# Side-chain chemistry at a nanobody interface with a Streptomyces ESAT-6-like protein

The largely helical site on this Streptomyces ESAT-6-like protein posed a mixed chemical problem. Acidic and basic side chains shared the surface with aromatic rings, and any binder covering such a surface must compensate for the water it strips from charged groups. All structures and binding effects described here were computed, not measured.

Target sequence: MSHTFEELVAKQRAADEAHDRVEQLRQNYGPPAQAQWTGTQSETYETAWRAWRDLARDLQAALSEYASDAGKPRTEIEAGVERAARSAPEAGEGGRDEGGGAEEP

Starting nanobody sequence: EVQLVESGGGLVQPGRSLTLSCAASGSPISRYAMGWYRQAPGKQRELVAAIIGDSLTYADSVKGRFTISRDNAKNSIYLQMNSLRPEDTALYYCARIDLVDDEHNYWGQGTQVTVSS

Structure prediction before any mutation:
């Protein structure tokens, strides 16, 4: 098996963080379809967008390989990885109710 | 697992408009490439429009007439089809697009659009 489940979860988190960065830039700069971005803003956005796209592709390739090696439906593996990546791993000691809120791993 | 359900197809006259909807369940679509494909009788399935993040892509034959959009709160994508032509007649499929290999796309069942007098 060329991948582990934990590796897939790490790839999912990396792709999610990159996506959040793209969303943040879009909100700060305004819609990318508008031609009012500075050259620096455009370059920064395109760099972030490419980083997300590359991480998403890397994740998708790894998911396919893992599912193939395990003999399981890709959709099953994806759902498990997404759930694990979106669980609040930052709630180490805070598996209790007091630690609400979004946290970065 | 992700499931995709298309709706909004029908029979319309040339020049009219139609909006297709695709509701996804089982996984949020906000972090995935999504799109519309179509397959006309006797032809291969072709990409019509895709949305990847905020990047939009259209087939040349529909550019300026069709608009793809996404509503993350409803976990849905849409295809607004304006100025419809008989050549747009096809079975339209919603897809979650695999960035590596389209053989790994997730497909809906399709919704028929027929443009005829």
């Amino acid at each position: 098996m060329s991948h582990t489940f934990e590796e897939l979860v790490a790839k999912q988190r990396a792709a999610d963080e990159a996506h959040d960065r793209v969303e943040q830039l879009r909100q700060n700069y305004g819609p990318p379809a508008q031609a009012q971005w500075t050259g620096t803003q455009s370059e920064t956005y395109e760099t972030a967008w490419r980083a997300w796209r590359d991480l998403a592709r890397d994740l998708q390739a790894a998911l396919s390989e893992y599912a193939s090696d395990a003999g399981k439906p890709r959709t099953e593996i994806e759902a498990g990885v997404e759930r694990a990546a979106r669980s609040a791993p930052e709630a180490g000691e805070g598996g209790r109710d007091e630690g609400g809120g979004a946290e970065e791993p | 697992e992700v499931q995709l359900v298309e709706s909004g197809g029908g029979l319309v006259q040339p020049g009219r408009s139609l909006t297709l909807s695709c509701a996804a369940s089982g996984s949020p679509i906000s972090r995935y490439a999504m799109g519309w494909y179509r397959q006309a009788p006797g032809k291969q399935r072709e990409l019509v429009a895709a949305i990847i993040g905020d990047s939009l892509t259209y087939a040349d034959s529909v550019k300026g007439r069709f608009t793809i959009s996404r509503d993350n709160a409803k976990n849905s994508i849409y295809l607004q089809m304006n100025s419809l032509r008989p050549e747009d007649t096809a079975l339209y499929y919603c897809a979650r697009i695999d960035l590596v290999d389209d053989e790994h796309n997730y497909w809906g069942q399709g919704t028929q659009v027929t443009v005829s007098s």

Residues were numbered sequentially along each chain, without an antibody numbering scheme. Each variant was made from, and compared with, the current lead, initially the starting nanobody.

## Contacts across the three binding loops

The first variant had glutamine in place of Leu99, a CDR3 residue that lay against the target's Arg57 and Gln60, with a backbone hydrogen bond to the latter. Its predicted binding fell far below that of the current lead. No reliable docking arrangement emerged, perhaps because a polar amide covered the aliphatic stems of those target residues less well than leucine.

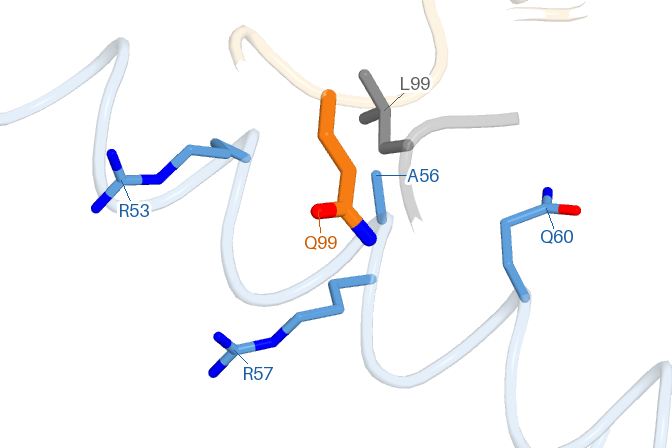
Glutamine (orange) in place of Leu99 (gray), with target residues Arg53, Ala56, Arg57 and Gln60 in blue. The close-ups each come from a single predicted structure, whose polar contacts are dashed; a bond that most other predictions lack is treated as absent in the text.

Lysine in place of Pro28, which rested on the target's Glu82, was paired with alanine in place of His104, which grazed its Ser64 and Arg74. The computed change in binding was negligible. Lys28 approached the like-charged target Arg86 and Ala104 made no lasting contact, while binder Val2 gained packing on target Thr75, and binder Tyr32 and Val100 on target Gln60. Gains and losses may have cancelled, and neither replacement was kept.

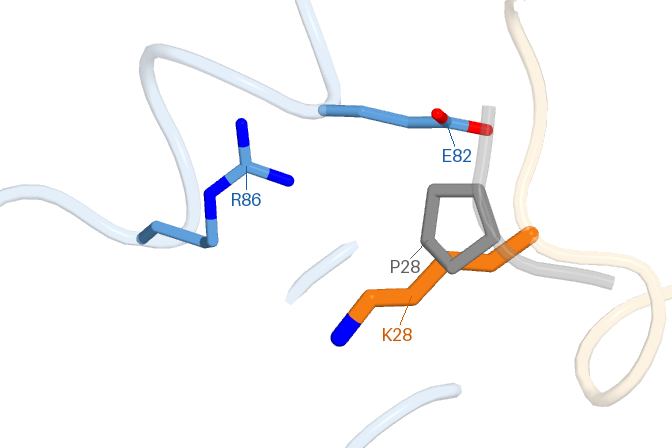
Lysine in place of Pro28, with target Glu82 and Arg86.

Histidine was put in place of Asp98, the CDR3 salt-bridge partner of the target's Arg74. With it, the binder was expected to bind far less avidly. The complex could not be modelled with confidence, plausibly because a mostly neutral ring could not replace the carboxylate's charge.

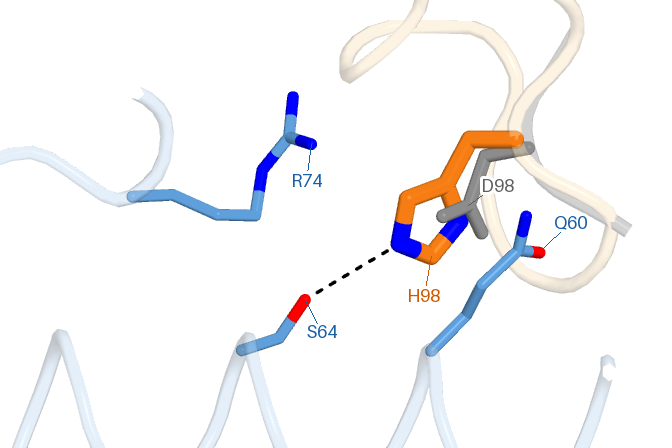
Histidine in place of Asp98, with target Gln60, Ser64 and Arg74.

Another variant combined serine in place of Asp54 with threonine in place of Tyr106. In CDR2, Asp54 had packed and formed a salt bridge with target Arg26 and hydrogen-bonded to Tyr45, despite the target's nearby Glu23. In CDR3, Tyr106 had lain on target Thr75 and hydrogen-bonded to Glu78. Predicted binding weakened sharply, leaving no dependable geometry. Lost charge and shorter reach were both plausible causes, but could not be separated.

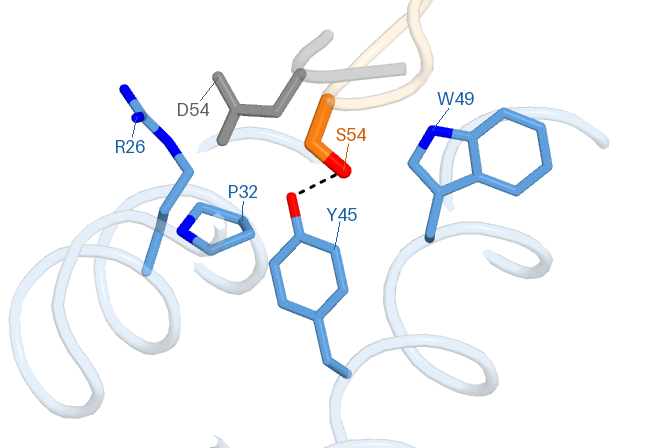
Serine in place of Asp54, with target Arg26, Pro32, Tyr45 and Trp49.

Glutamate in place of Arg31 accompanied tyrosine in place of the lightly engaged His104. Arg31, in CDR1, had packed against the target's Asp16 and His19, forming a salt bridge with the former while lying near target Arg86. This variant greatly underperformed the current lead in modelled binding, and its placement was uncertain. Reversing the charge beside Asp16 probably introduced repulsion, although the tyrosine may have contributed.

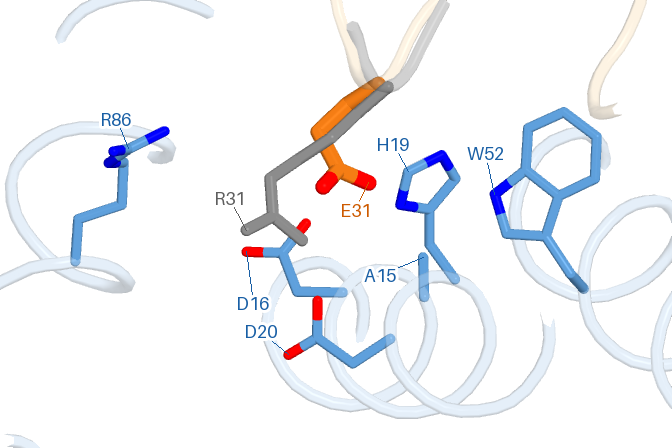
Glutamate in place of Arg31, overlaid on the current lead's pose, with target Asp16, His19, Asp20 and Arg86.

## The CDR3 segment from Arg96 to Leu99

Lysine in place of Arg96 and glutamate in place of Asp98 altered the salt-bridge partners of target Glu78 and Arg74, respectively. The prediction was a large decrease in binding, with no well-defined complex. Because both charges were preserved, side-chain length or shape seemed to matter at one or both positions.

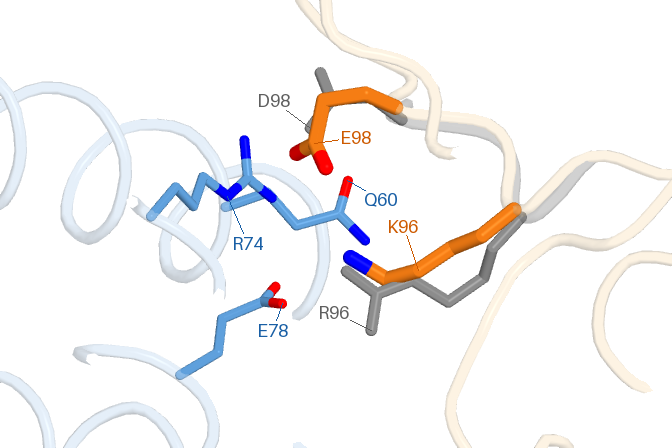
Lysine in place of Arg96 and glutamate in place of Asp98, overlaid on the current lead's pose, with target Gln60, Arg74 and Glu78.

Asparagine in place of Arg96, the partner of target Glu78, came with valine in place of Leu99, which covered target Arg57 and Gln60. The binder was predicted to hold the target much less avidly and could not be positioned reliably. Removal of the charge, shortening of the nonpolar side chain, or both could have been responsible.

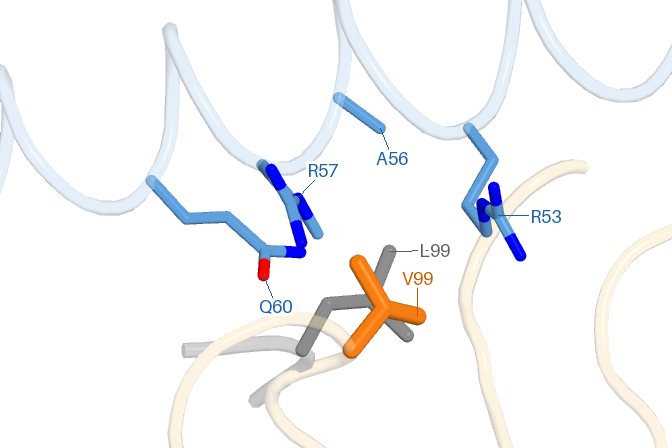
Valine in place of Leu99, overlaid on the current lead's pose, with target Arg53, Ala56, Arg57 and Gln60.

## CDR2 and the target's tryptophans

Leucine was put in place of Gly53, which only brushed the target's Trp52. Computed binding improved greatly, and this variant became the current lead. Leu53 nestled against target His19, Val22, Trp49 and Trp52, probably burying a largely nonpolar patch that glycine had left open. Binder Arg96 also gained a salt bridge to target Glu82, and binder Leu99 reached target Trp52.

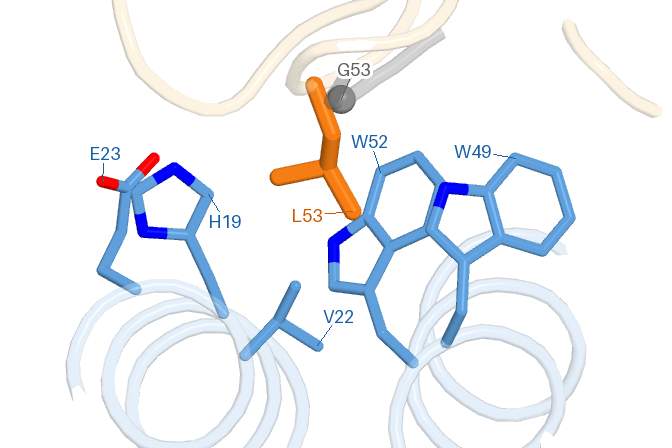
Leucine in place of Gly53, with target His19, Val22, Trp49 and Trp52.

Isoleucine was next put in place of both Leu53, on that patch, and His104, at the fringe of target Ser64 and Arg74. The variant's predicted binding trailed the current lead's by a wide margin. Ile53 kept the same partners, and Ile104 had no persistent one. Binder Arg31 lost a hydrogen bond to the backbone of target Asp16, and binder Leu99 lost packing on target Arg57, while binder Val100 gained it on target Gln60. These shifts did not clearly explain so large a drop.

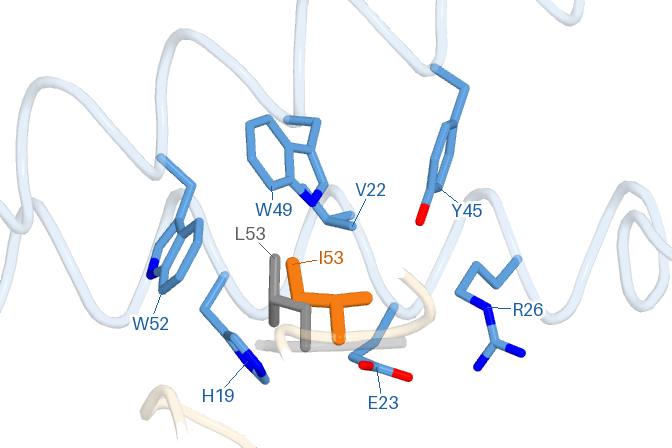
Isoleucine in place of Leu53, with target His19, Val22, Trp49 and Trp52.

Isoleucine in place of Leu53 was then paired with isoleucine in place of Leu56, which had no regular target contact. The calculation showed essentially no change in binding, and the lead was retained. Ile53 again covered the patch and Ile56 stayed unengaged, although binder Asp54 lost its salt bridge to target Arg26. Isoleucine thus appeared tolerable at 53, suggesting that the preceding drop arose from Ile104 or from that particular combination.

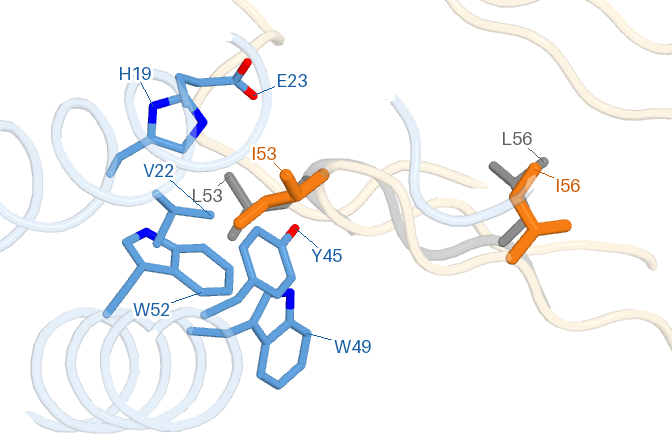
Isoleucine in place of both Leu53 and Leu56, with target His19, Val22, Trp49 and Trp52.

## CDR1 together with CDR3

Aspartate in place of Pro28, by now only skimming target Arg86, was combined with glutamate in place of Asp102, which had no steady target partner. The binder was expected to bind more avidly, and both replacements entered the current lead. Neither new residue made a stable contact. Binder Arg31 lost its packing and backbone hydrogen bond with target Asp16, and binder Leu53 lost packing on target His19, so the contacts did not explain the gain. Longer-range attraction between Asp28 and target Arg86 was one possibility, but neither replacement was tested alone.

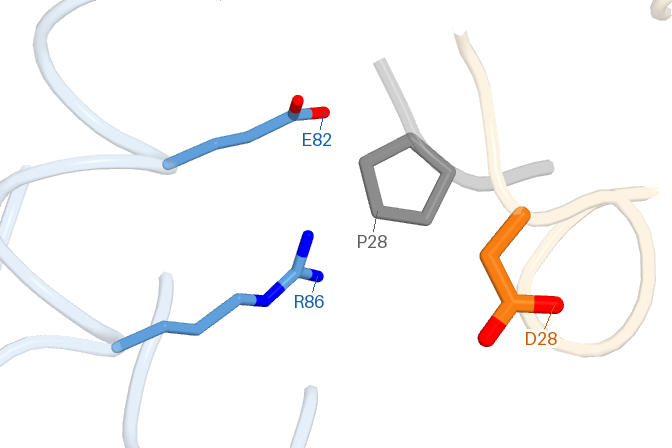
Aspartate in place of Pro28, with target Glu82 and Arg86.

Asparagine in place of Tyr32, then hydrogen-bonded to target Glu82, accompanied serine in place of Arg96, still paired with target Glu78. Modelled binding weakened severely, and no trustworthy arrangement was found. One or both shorter side chains may have failed to reach these glutamates.

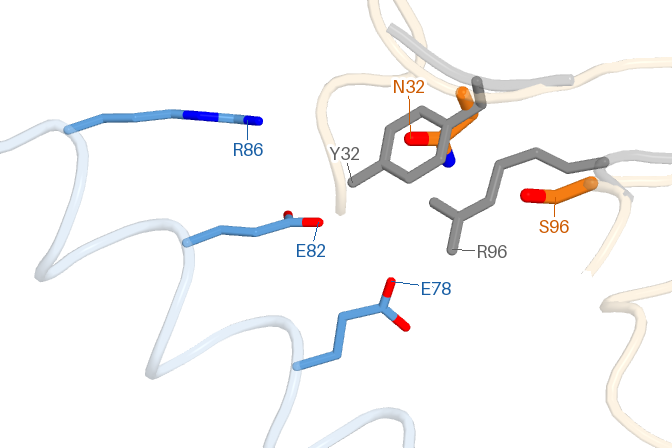
Asparagine in place of Tyr32 and serine in place of Arg96, with target Glu78, Glu82 and Arg86.

## Around the target's arginines and glutamates

Leucine was put in place of Asp98, which now leaned on target Gln60 as well as pairing with target Arg74. Predicted binding fell far short of the current lead's, with no settled orientation. Leucine resembles aspartate in branching but lacks its charge, so this result, like that with histidine, pointed to a need for the carboxylate.

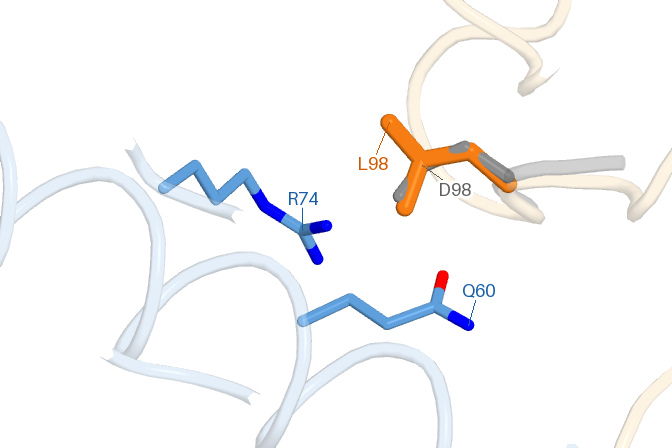
Leucine in place of Asp98, with target Gln60 and Arg74.

Isoleucine in place of Asp54, which engaged target Arg26, Pro32 and Tyr45, was joined by tyrosine in place of Asp98, the partner of target Arg74. The computed effect was a steep decrease in binding, and the interface could not be assigned. Both target arginines presumably lost their countercharges, although the change at 98 alone might have sufficed.

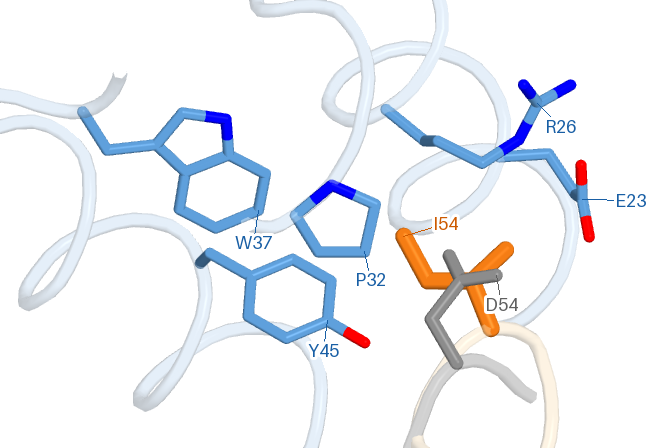
Isoleucine in place of Asp54, with target Glu23, Arg26, Pro32 and Tyr45.

Alanine was put in place of Tyr106, which rested on target Thr75 and hydrogen-bonded to target Glu78. The binder was predicted to bind less avidly. Ala106 made no sustained contact and binder His104 lost packing on target Arg74, while binder Tyr32 gained a hydrogen bond to Glu78. That bond apparently did not make up for the missing ring and hydroxyl.

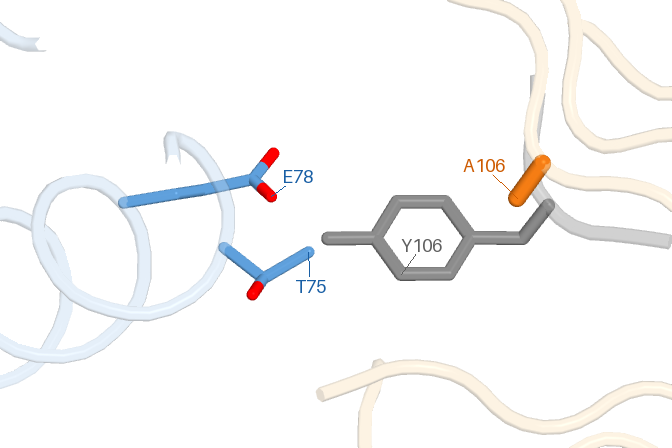
Alanine in place of Tyr106, with target Thr75 and Glu78.

Arginine in place of Tyr32, the hydrogen-bond partner of target Glu82, came with threonine in place of Leu53, which covered target Val22, Trp49 and Trp52. Predicted binding weakened greatly. Yet Arg32 formed salt bridges with target Glu78 and Glu82, Thr53 kept the packing partners and hydrogen-bonded to Trp49, and binder Arg31 regained packing on target Asp16. Against this, binder Arg32 and Asp54 lay near the like-charged target Arg74 and Glu23, respectively. Binder Arg31 and Tyr106 lost hydrogen bonds to target His19 and Glu78, and Asp54 left target Pro32. Repulsion, these losses and poorer nonpolar burial may have outweighed the new bonds.

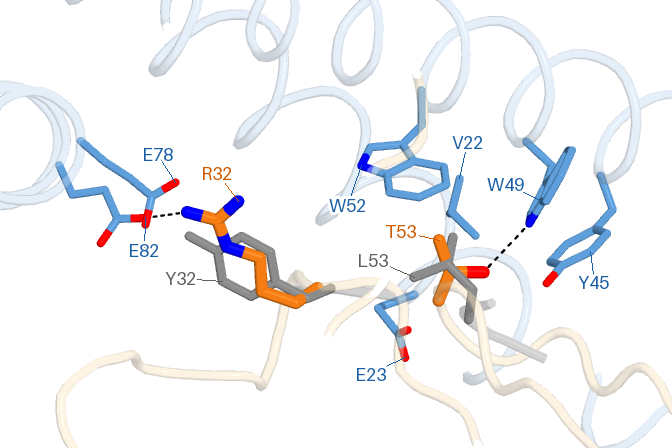
Threonine in place of Leu53 and arginine in place of Tyr32, with target Val22, Trp49, Trp52, Glu78 and Glu82.

## The interface as a whole

The best design carried aspartate in place of Pro28, leucine in place of Gly53 and glutamate in place of Asp102. Its predicted binding far exceeded that of the starting nanobody, and its interface was modelled with confidence.

Its sequence: EVQLVESGGGLVQPGRSLTLSCAASGSDISRYAMGWYRQAPGKQRELVAAIILDSLTYADSVKGRFTISRDNAKNSIYLQMNSLRPEDTALYYCARIDLVDEEHNYWGQGTQVTVSS

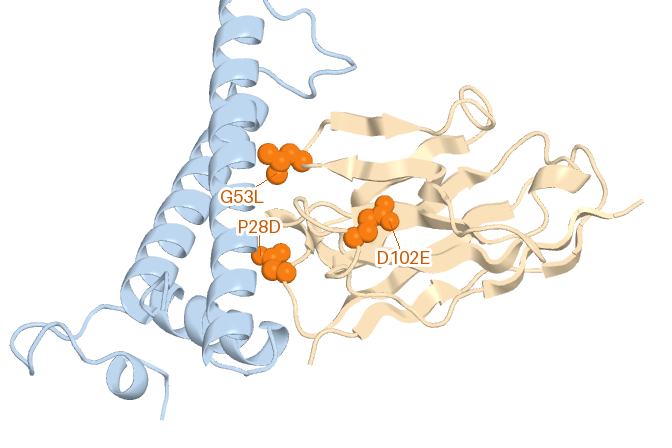
The whole final complex, with the target pale blue, the binder pale orange, and binder Asp28, Leu53 and Glu102 as orange spheres.

The predictions favored a sizeable aliphatic side chain at binder position 53, against target Val22, Trp49 and Trp52, with leucine best supported and isoleucine tolerated in one pairing. Single replacements also supported binder Asp98 opposite target Arg74, binder Leu99 over target Arg57 and Gln60, and binder Tyr106 at target Thr75 and Glu78. Paired replacements suggested, less directly, keeping the binder's Arg31, Tyr32, Asp54 and Arg96 facing the target's Asp16, Glu82, Arg26 and Glu78, respectively. Binder Asp28 and Glu102 were favored together, for unclear reasons.

The predictions disfavored neutralizing or reversing the salt-bridging charges, putting a polar amide at 99, or removing the ring at 106. Even preserving charge at 96 and 98 together was insufficient, and added polar bonds did not guarantee better computed binding.